The target is a pilus assembly protein from Enterobacteriaceae, and the binder is a nanobody. The site spans strands and loops, combining acidic side chains and histidines with exposed backbone and a little hydrophobic surface.

Target sequence: MKRSIVLASLLFFISHTANANQDLCNTYKFKPLGEPDPEARKCLNFSELFSVRVIIDGVNFVPQVIGLFMTQTSTMKHGDEITSLTLQVLKNTDIYTVRFHTQHNDQNVNWEGRMQPGEDRTMNVDGHLVRILFVRQVRNK

Starting nanobody: QVQLVESGGGLVQAEGSLRLSCLVSGDDFGFYNLGWYRQAPGKQREFVARIYGLDNTDYADSVRGRFTISKDNSKKTLYLQMGSLQPEDTAVYYCRLRTQNIYWGQGTQVTVSS

Predicted complex (target, then binder):
């Protein structure tokens, strides 16, 4: 009886400790893209890599190579006109969430949603024509 | 290569109307991010109207309710219908196409007399 109680306590403690970081990354409310989110750095995971291309109203952003929970920003400049795209891919169990934020002088577009690797989706985001290509990246040397 | 050519400018009396056209030519371009800008003498180029995405429109406050932007995808043409014109609308009007690059036309002069 005493030995069984100690084993149950150790298994509970080990199981509880092993789930702590996973529970954080699964339950954390990530801040809006474009805002600093230092807690998200704790969830960075490069075991899976993706190429994500976003096209918004005919503006074709260069595909971004991104890991899990990584925030990636790309910028286009034309004189003083700056356009940025910030991307993130989240994972909870087998479910992927793609998030993006664009910033262009007088407009911001924000979106997040579930996507499957290999998906090519065209959609309406607040009247914007958005296409996302979400593809697993084959590692290059 | 993408080219934009504006037309339809001219001299008009106050309270009059004009319709500007912008013919867009060239290879393979997205017709989803288009606008009109204007530049009066001695001033910086300013936004007038845009049509983007799924035909959403936006206007500068100074022209809202008087100007209407539209497009015809089959003719590759952008339009600006200008009504209730005032002398303050006098400027060179430029059309703009955005893709991963920004393309401008050469401009068309609009002059509104008292």
């Amino acid at each position: 009886m005493k030995r069984s109680i100690v084993l149950a306590s150790l298994l509970f403690f080990i199981s509880h400790t092993a789930n702590a970081n996973q529970d954080l990354c699964n339950t954390y409310k990530f801040k809006p893209l474009g805002e600093p989110d230092p807690e998200a750095r704790k969830c960075l995971n490069f075991s899976e890599l993706f190429s994500v291309r976003v096209i918004i109203d005919g503006v074709n952003f260069v595909p971004q190579v991104i890991g899990l929970f990584m925030t990636q920003t790309s910028t286009m400049k034309h004189g003083d006109e700056i356009t940025s795209l910030t991307l993130q891919v989240l994972k909870n169990t087998d479910i992927y969430t793609v998030r993006f934020h664009t910033q262009h002088n007088d407009q911001n577009v924000n979106w997040e949603g579930r996507m499957q690797p290999g998906e090519d989706r065209t959609m309406n985001v607040d009247g914007h024509l958005v296409r996302i290509l979400f593809v697993r990246q084959v590692r290059n040397k | 290569q993408v080219q934009l050519v504006e037309s339809g400018g001219g001299l008009v009396q106050a309270e009059g109307s004009l319709r500007l056209s912008c013919l867009v030519s060239g290879d393979d371009f997205g017709f989803y991010n288009l606008g009109w800008y204007r530049q009066a003498p001695g001033k910086q180029r300013e936004f007038v109207a845009r049509i983007y995405g799924l035909d959403n429109t936006d206007y500068a406050d100074s022209v809202r309710g008087r100007f209407t932007i539209s497009k015809d995808n089959s003719k590759k043409t952008l339009y600006l219908q200008m009504g209730s014109l005032q002398p303050e609308d006098t400027a060179v009007y430029y059309c703009r196409l955005r893709t991963q690059n920004i393309y401008w036309g050469q401009g068309t002069q609009v002059t509104v007399s008292s």

Residues are numbered sequentially along each chain, without an antibody numbering scheme. At the start, the binder's CDR1 and CDR2 loops lie against target D57 and the stretch from N124 to L129, while CDR3 meets target V59, H78, E81 and T83. All structures and outcomes here are computed rather than measured, so real binding may differ. Each step mutates the template, meaning the best design so far.

## Step 1: L54G

L54G ranks worse than the starting design, which remains the template. In CDR2, the leucine rests against target N124 and L129 while its backbone hydrogen-bonds to that of target G127. The variant cannot be placed reliably, so lost packing or added flexibility is only a possible cause in this background.

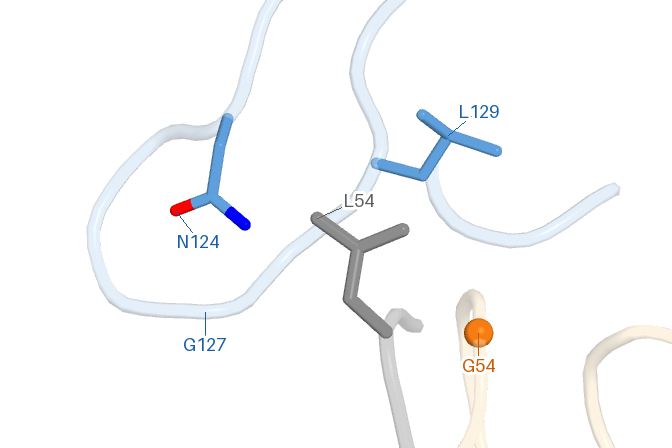
L54G, with the old binder residue in gray, the new one in orange, and target N124, G127 and L129 in blue. Here and below, any dashes link polar atoms that lie close in one sampled model; the discussion ignores those that don't recur across predictions.

## Step 2: G53S

G53S comes out behind in the prediction and is dropped. This CDR2 glycine hydrogen-bonds through its backbone to target D57. Serine adds a small polar side chain, but the resulting complex is too uncertain to explain the decline.

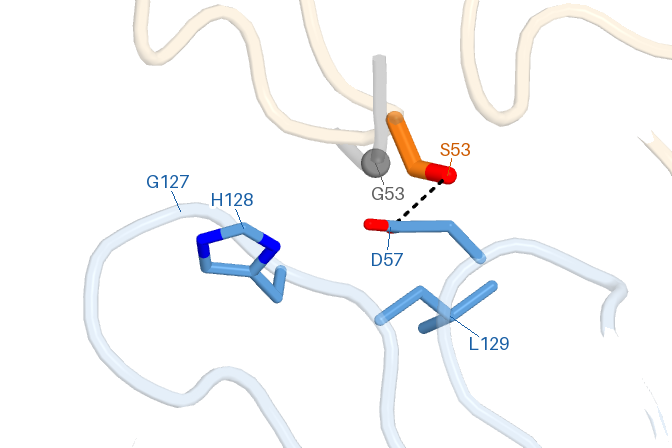
G53S beside target D57, G127, H128 and L129.

## Step 3: N56K

N56K is predicted to bind more tightly and becomes the template. The CDR2 asparagine touches target G127 and hydrogen-bonds to its backbone. Lysine still lies against G127 but bonds to the backbone of target D126 instead. Its longer reach and positive charge may suit this acidic loop.

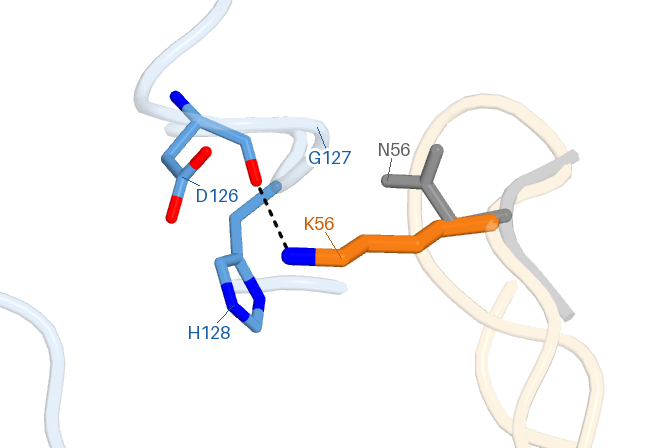
N56K with target D126, G127 and H128.

## Step 4: G53S

With K56 in the binder, G53S is predicted to be neutral, and the template stands. Serine hydrogen-bonds to target D57 and contacts target L129. Binder F31 gains contact with L129 and binder Y52 with D57, but binder Y32 leaves both, and binder L54 loses its backbone bond to target G127. Gains and losses appear to cancel.

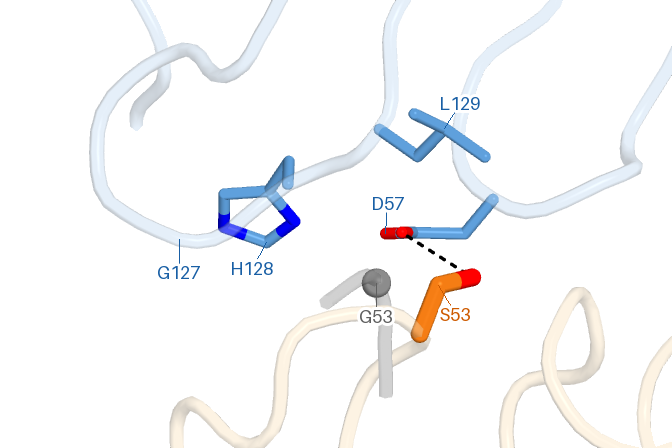
G53S among target D57, G127, H128 and L129.

## Step 5: G53Q

G53Q ranks level with the template and is not kept. The backbone bond to target D57 gives way to a glancing contact with target L129. Binder Y32 shifts from L129 to target G58, while binder L54 loses its bond to target G127 and binder R98 leaves target V59. The contacts do not explain why these losses cost so little.

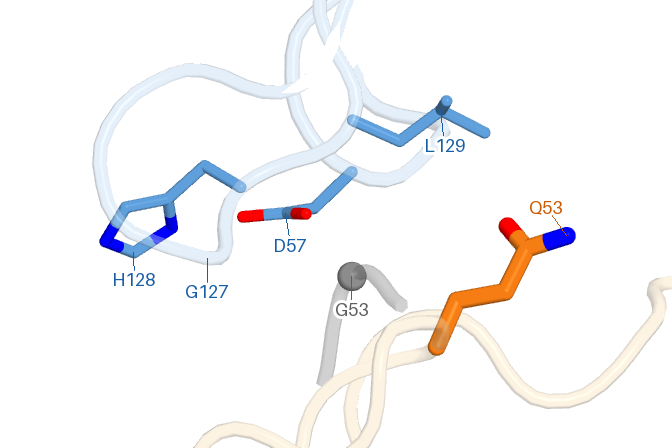
G53Q near target D57, G127, H128 and L129.

## Step 6: R98Y

R98Y is expected to reduce affinity and is discarded. In the template, this CDR3 arginine lies against target V59 and hydrogen-bonds to target T83. No dependable pose emerges with tyrosine, whose rigid, uncharged ring may be a poor substitute for a flexible cation near target E81.

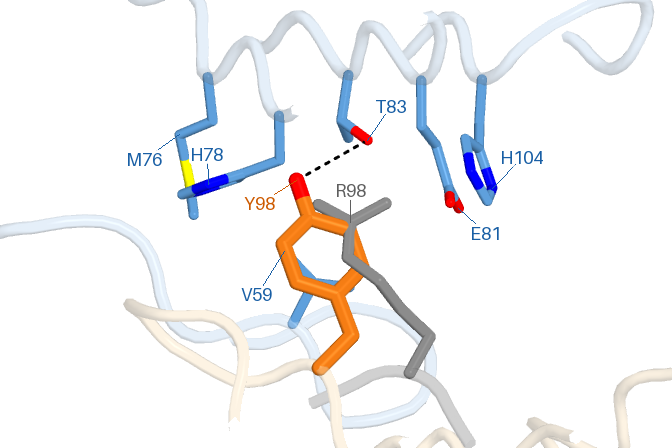
R98Y with target V59, H78, E81 and T83.

## Step 7: R50L

R50L ranks far worse, leaving the template unchanged. This CDR2 arginine only grazes target Q107, and the variant's placement is uncertain, so the contacts do not account for the large effect. Losing positive charge near an acidic site is one possibility.

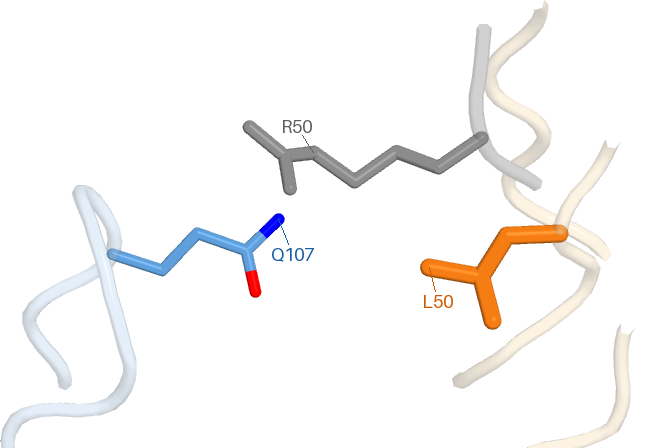
R50L beside target Q107.

## Step 8: R98H

R98H falls far behind in the prediction and is rejected. No trustworthy complex shows what becomes of the arginine's contacts with target V59 and T83. Histidine, like tyrosine, is a largely uncharged ring, which suggests that this position benefits from arginine's charge or flexible reach.

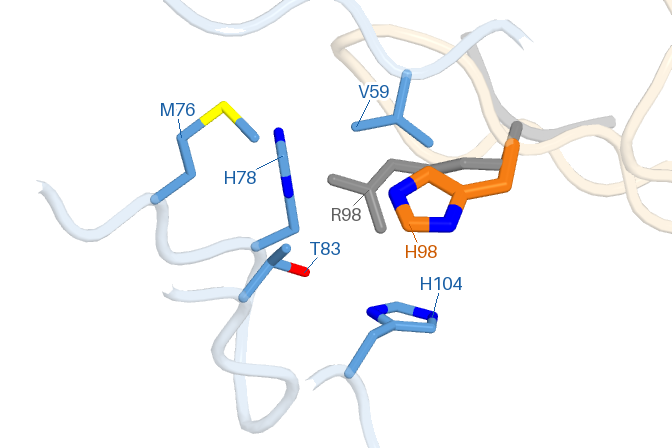
R98H near target V59, H78, T83 and H104.

## Step 9: K56G

K56G is expected to leave affinity about the same, so lysine stays. Glycine gives up the bond to the target D126 backbone and only brushes target G127. Binder Y52 trades a bond to target Q107 for contact with G127, while binder L54 loses its packing on target N124 and its bond to G127. The lysine side chain thus seems dispensable in this template, and charge alone is unlikely to explain its advantage over asparagine.

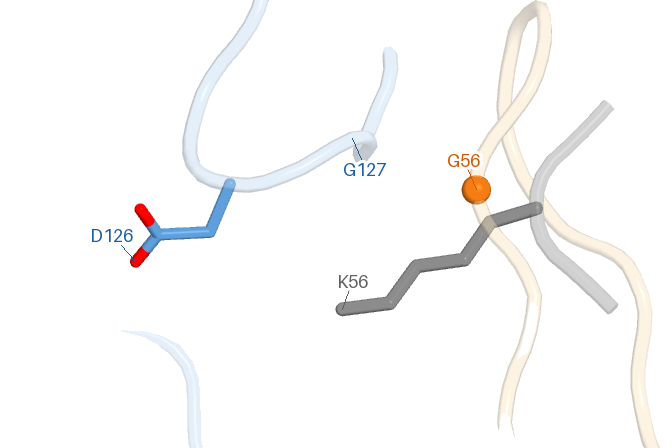
K56G with target D126 and G127.

## Step 10: N33R

N33R is predicted to be strongly deleterious and is dropped. The CDR1 asparagine makes only light contact with target D57 and V59, and the variant has no well-defined pose. Arginine may be too large here, even though its charge complements the site.

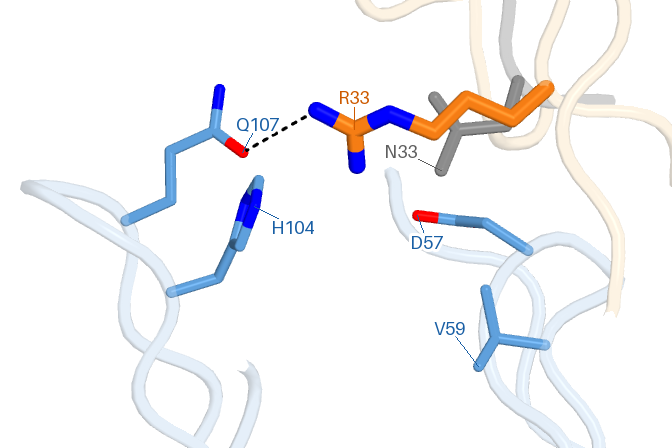
N33R among target D57, V59, H104 and Q107.

## Step 11: R96T

R96T is predicted to bind much more weakly and is set aside. This CDR3 arginine forms a salt bridge with target E81. Although the variant cannot be positioned with confidence, short, neutral threonine cannot make that ion pair, which probably explains the loss.

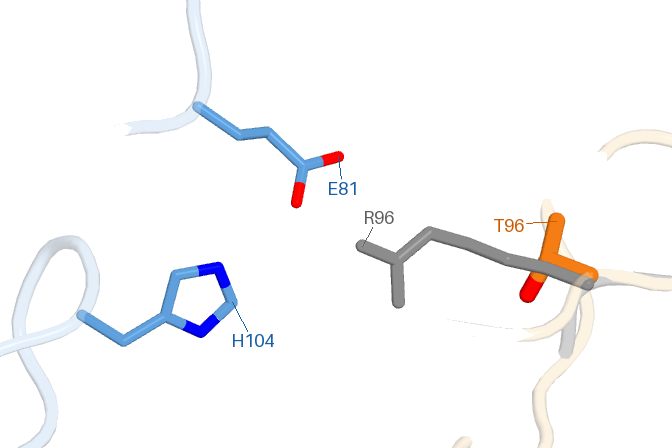
R96T laid onto the earlier design's pose, beside target E81 and H104.

## Step 12: L54G

On the current template, L54G comes out ahead in the prediction and is adopted. Leucine's packing against target N124 and L129 is replaced by a backbone hydrogen bond to N124. The backbone bond to target G127 persists, and binder D55 now bonds there too. Binder F31 and Y52 take over from Y32 at target L129 and D57, respectively, while binder K56 loses its bond to target D126.

Glycine plausibly lets CDR2 settle closer to the target backbone. The same mutation ranks worse in step 1, where the only difference is asparagine at binder position 56, so its effect depends on that neighbour.

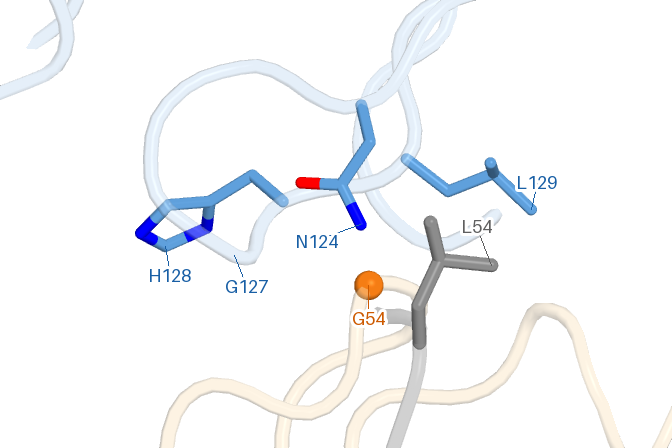
L54G with target N124, G127, H128 and L129.

## Step 13: Y52F

Y52F makes little difference to the ranking, and tyrosine is retained. Either ring at this CDR2 position lies against target D57 and H128, and phenylalanine also reaches target Q107. The hydroxyl appears to contribute little.

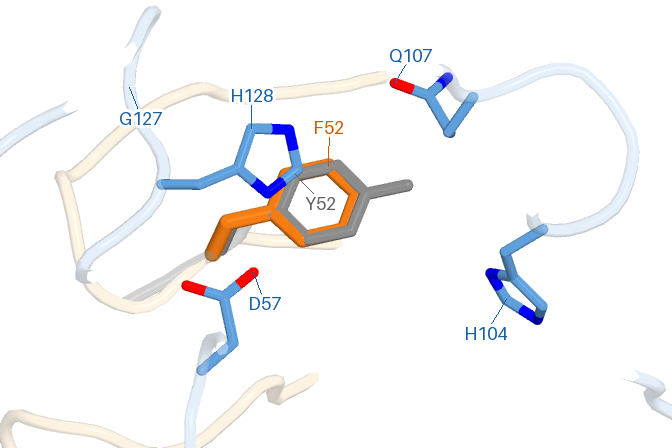
Y52F beside target D57, Q107 and H128.

## Step 14: G54I

G54I is expected to reduce affinity sharply, so glycine stays. Isoleucine contacts target N124, G127 and L129 and keeps the backbone bond to G127, but loses the bond to N124. Binder D55 loses its bond to G127, and binder Y32 again replaces F31 and Y52 at target L129 and D57. A bulky, branched side chain seems to disturb the backbone fit more than its packing can repay.

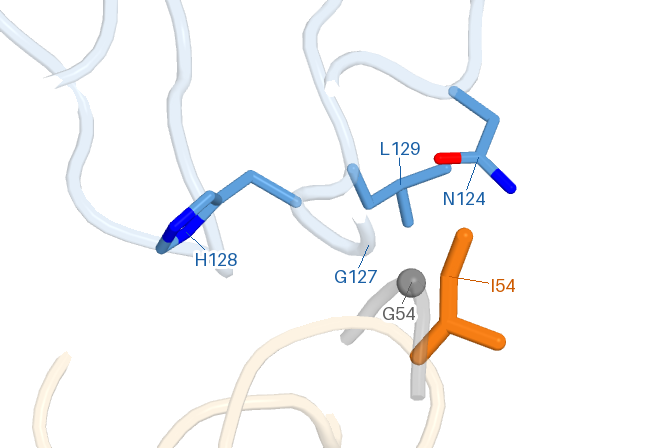
G54I against target N124, G127, H128 and L129.

## Step 15: G30Y+G53S+D55G

G30Y+G53S+D55G ranks better and becomes the template. In CDR1, Y30 rests on target L129, which glycine scarcely reached. In CDR2, S53 keeps the backbone bond to target D57, adds hydrogen bonds to D57 and the L129 backbone, and packs against both residues. Binder G55 preserves the backbone bond to target G127, and binder Y52 gains contact with target Q107.

Fuller coverage of L129, the serine's bonds and removal of a negative charge near an acidic surface could each help. The step does not separate their contributions.

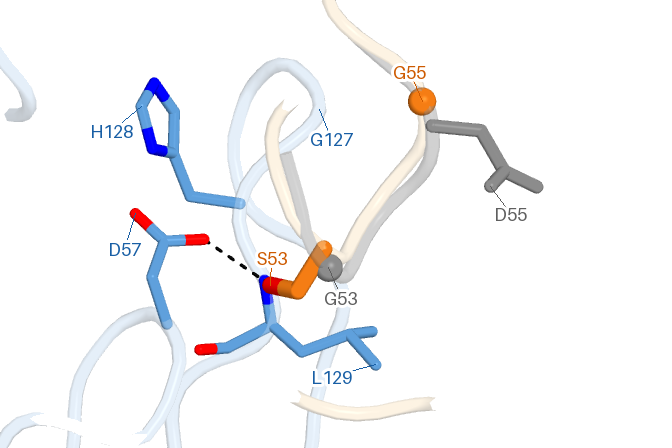
G53S+D55G with target D57, G127, H128 and L129.

## Step 16: F31Q

F31Q is predicted to be beneficial and is carried forward. This CDR1 position keeps its backbone bond to target G58 but stops packing against target T122 and L129. Binder N33 gains a hydrogen bond to target E81, and framework Y37 now touches and bonds to target D80. Meanwhile, binder Y52 leaves target Q107, and binder R98 loses hydrogen bonds to target H78 and T83. The benefit may be indirect, with removal of the ring letting the nanobody engage the acidic patch better.

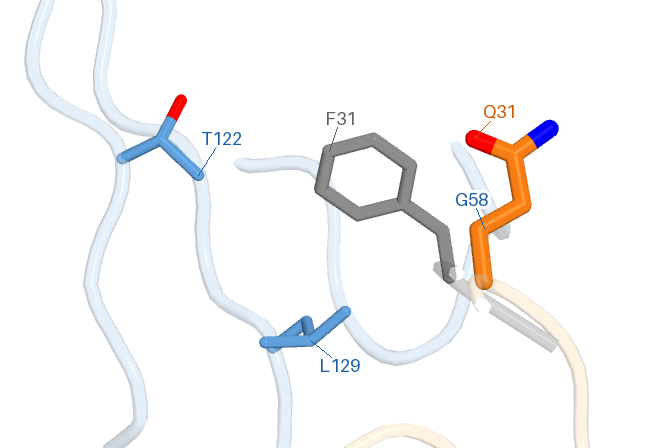
F31Q near target G58, T122 and L129.

## Step 17: S53G+G54L+R98I

S53G+G54L+R98I ranks far worse and is not adopted. Binder G53 retains only the backbone bond to target D57. Binder L54 exchanges the bond to target N124 for packing on target N124, G127, H128 and L129. Binder I98 still touches target H78 but loses the salt bridge to target E81 and the bond to the D57 backbone.

Elsewhere, binder Q31 and N33 lose their bonds to target G58 and E81, while binder Y37 and Y52 gain bonds to target E81 and H104. Earlier steps make positions 54 and 98 likely contributors to the decline, though neither is isolated here.

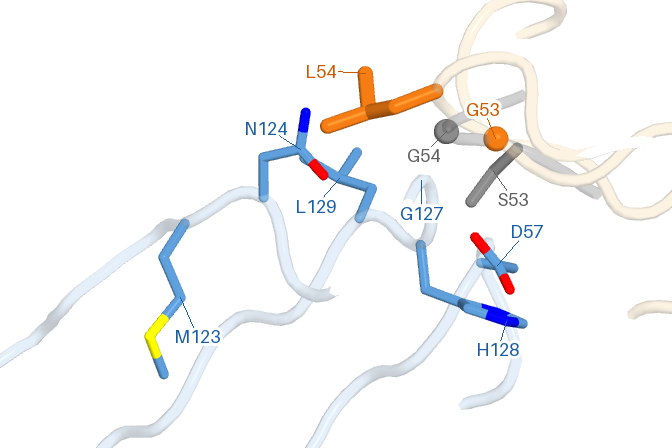
S53G+G54L among target D57, N124, G127 and L129.

## The resulting design

The best design is the template from step 16, which carries G30Y+F31Q+G53S+L54G+D55G+N56K. It ranks far better than the start, and its interface is predicted with confidence.

Final nanobody: QVQLVESGGGLVQAEGSLRLSCLVSGDDFYQYNLGWYRQAPGKQREFVARIYSGGKTDYADSVRGRFTISKDNSKKTLYLQMGSLQPEDTAVYYCRLRTQNIYWGQGTQVTVSS

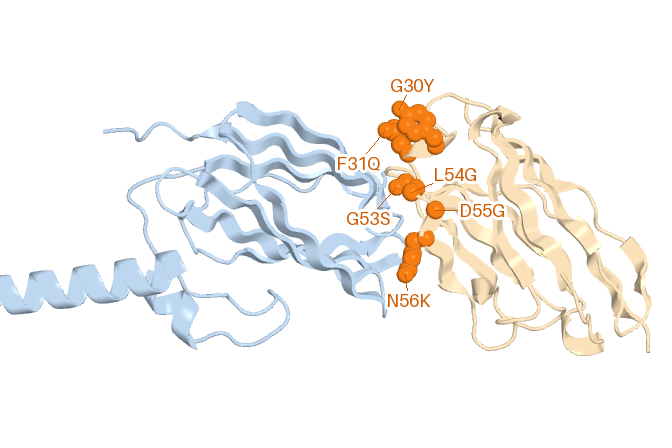
The whole final complex, with the target in pale blue, the binder in pale orange and side chains that differ from the start as orange spheres.

At the target's acidic D80 and E81, the predictions favor arginines at binder positions 50, 96 and 98. All form salt bridges there in the final model, supported by hydrogen bonds from binder N33 and Y37.

Along target N124 to L129, they favor a compact CDR2 that bonds through its backbone. Glycine suits binder position 54 when K56 is present, and that lysine finally pairs with target D126. Binder S53, bridging target D57 and L129, is favored in combination with G55 and Y30. Either tyrosine or phenylalanine serves at binder position 52 against target H128, while glutamine is preferred to phenylalanine at position 31.

The predictions argue against replacing the interface arginines with uncharged residues, placing arginine at binder position 33, or returning a bulky hydrophobic side chain to position 54 once the close backbone fit has formed.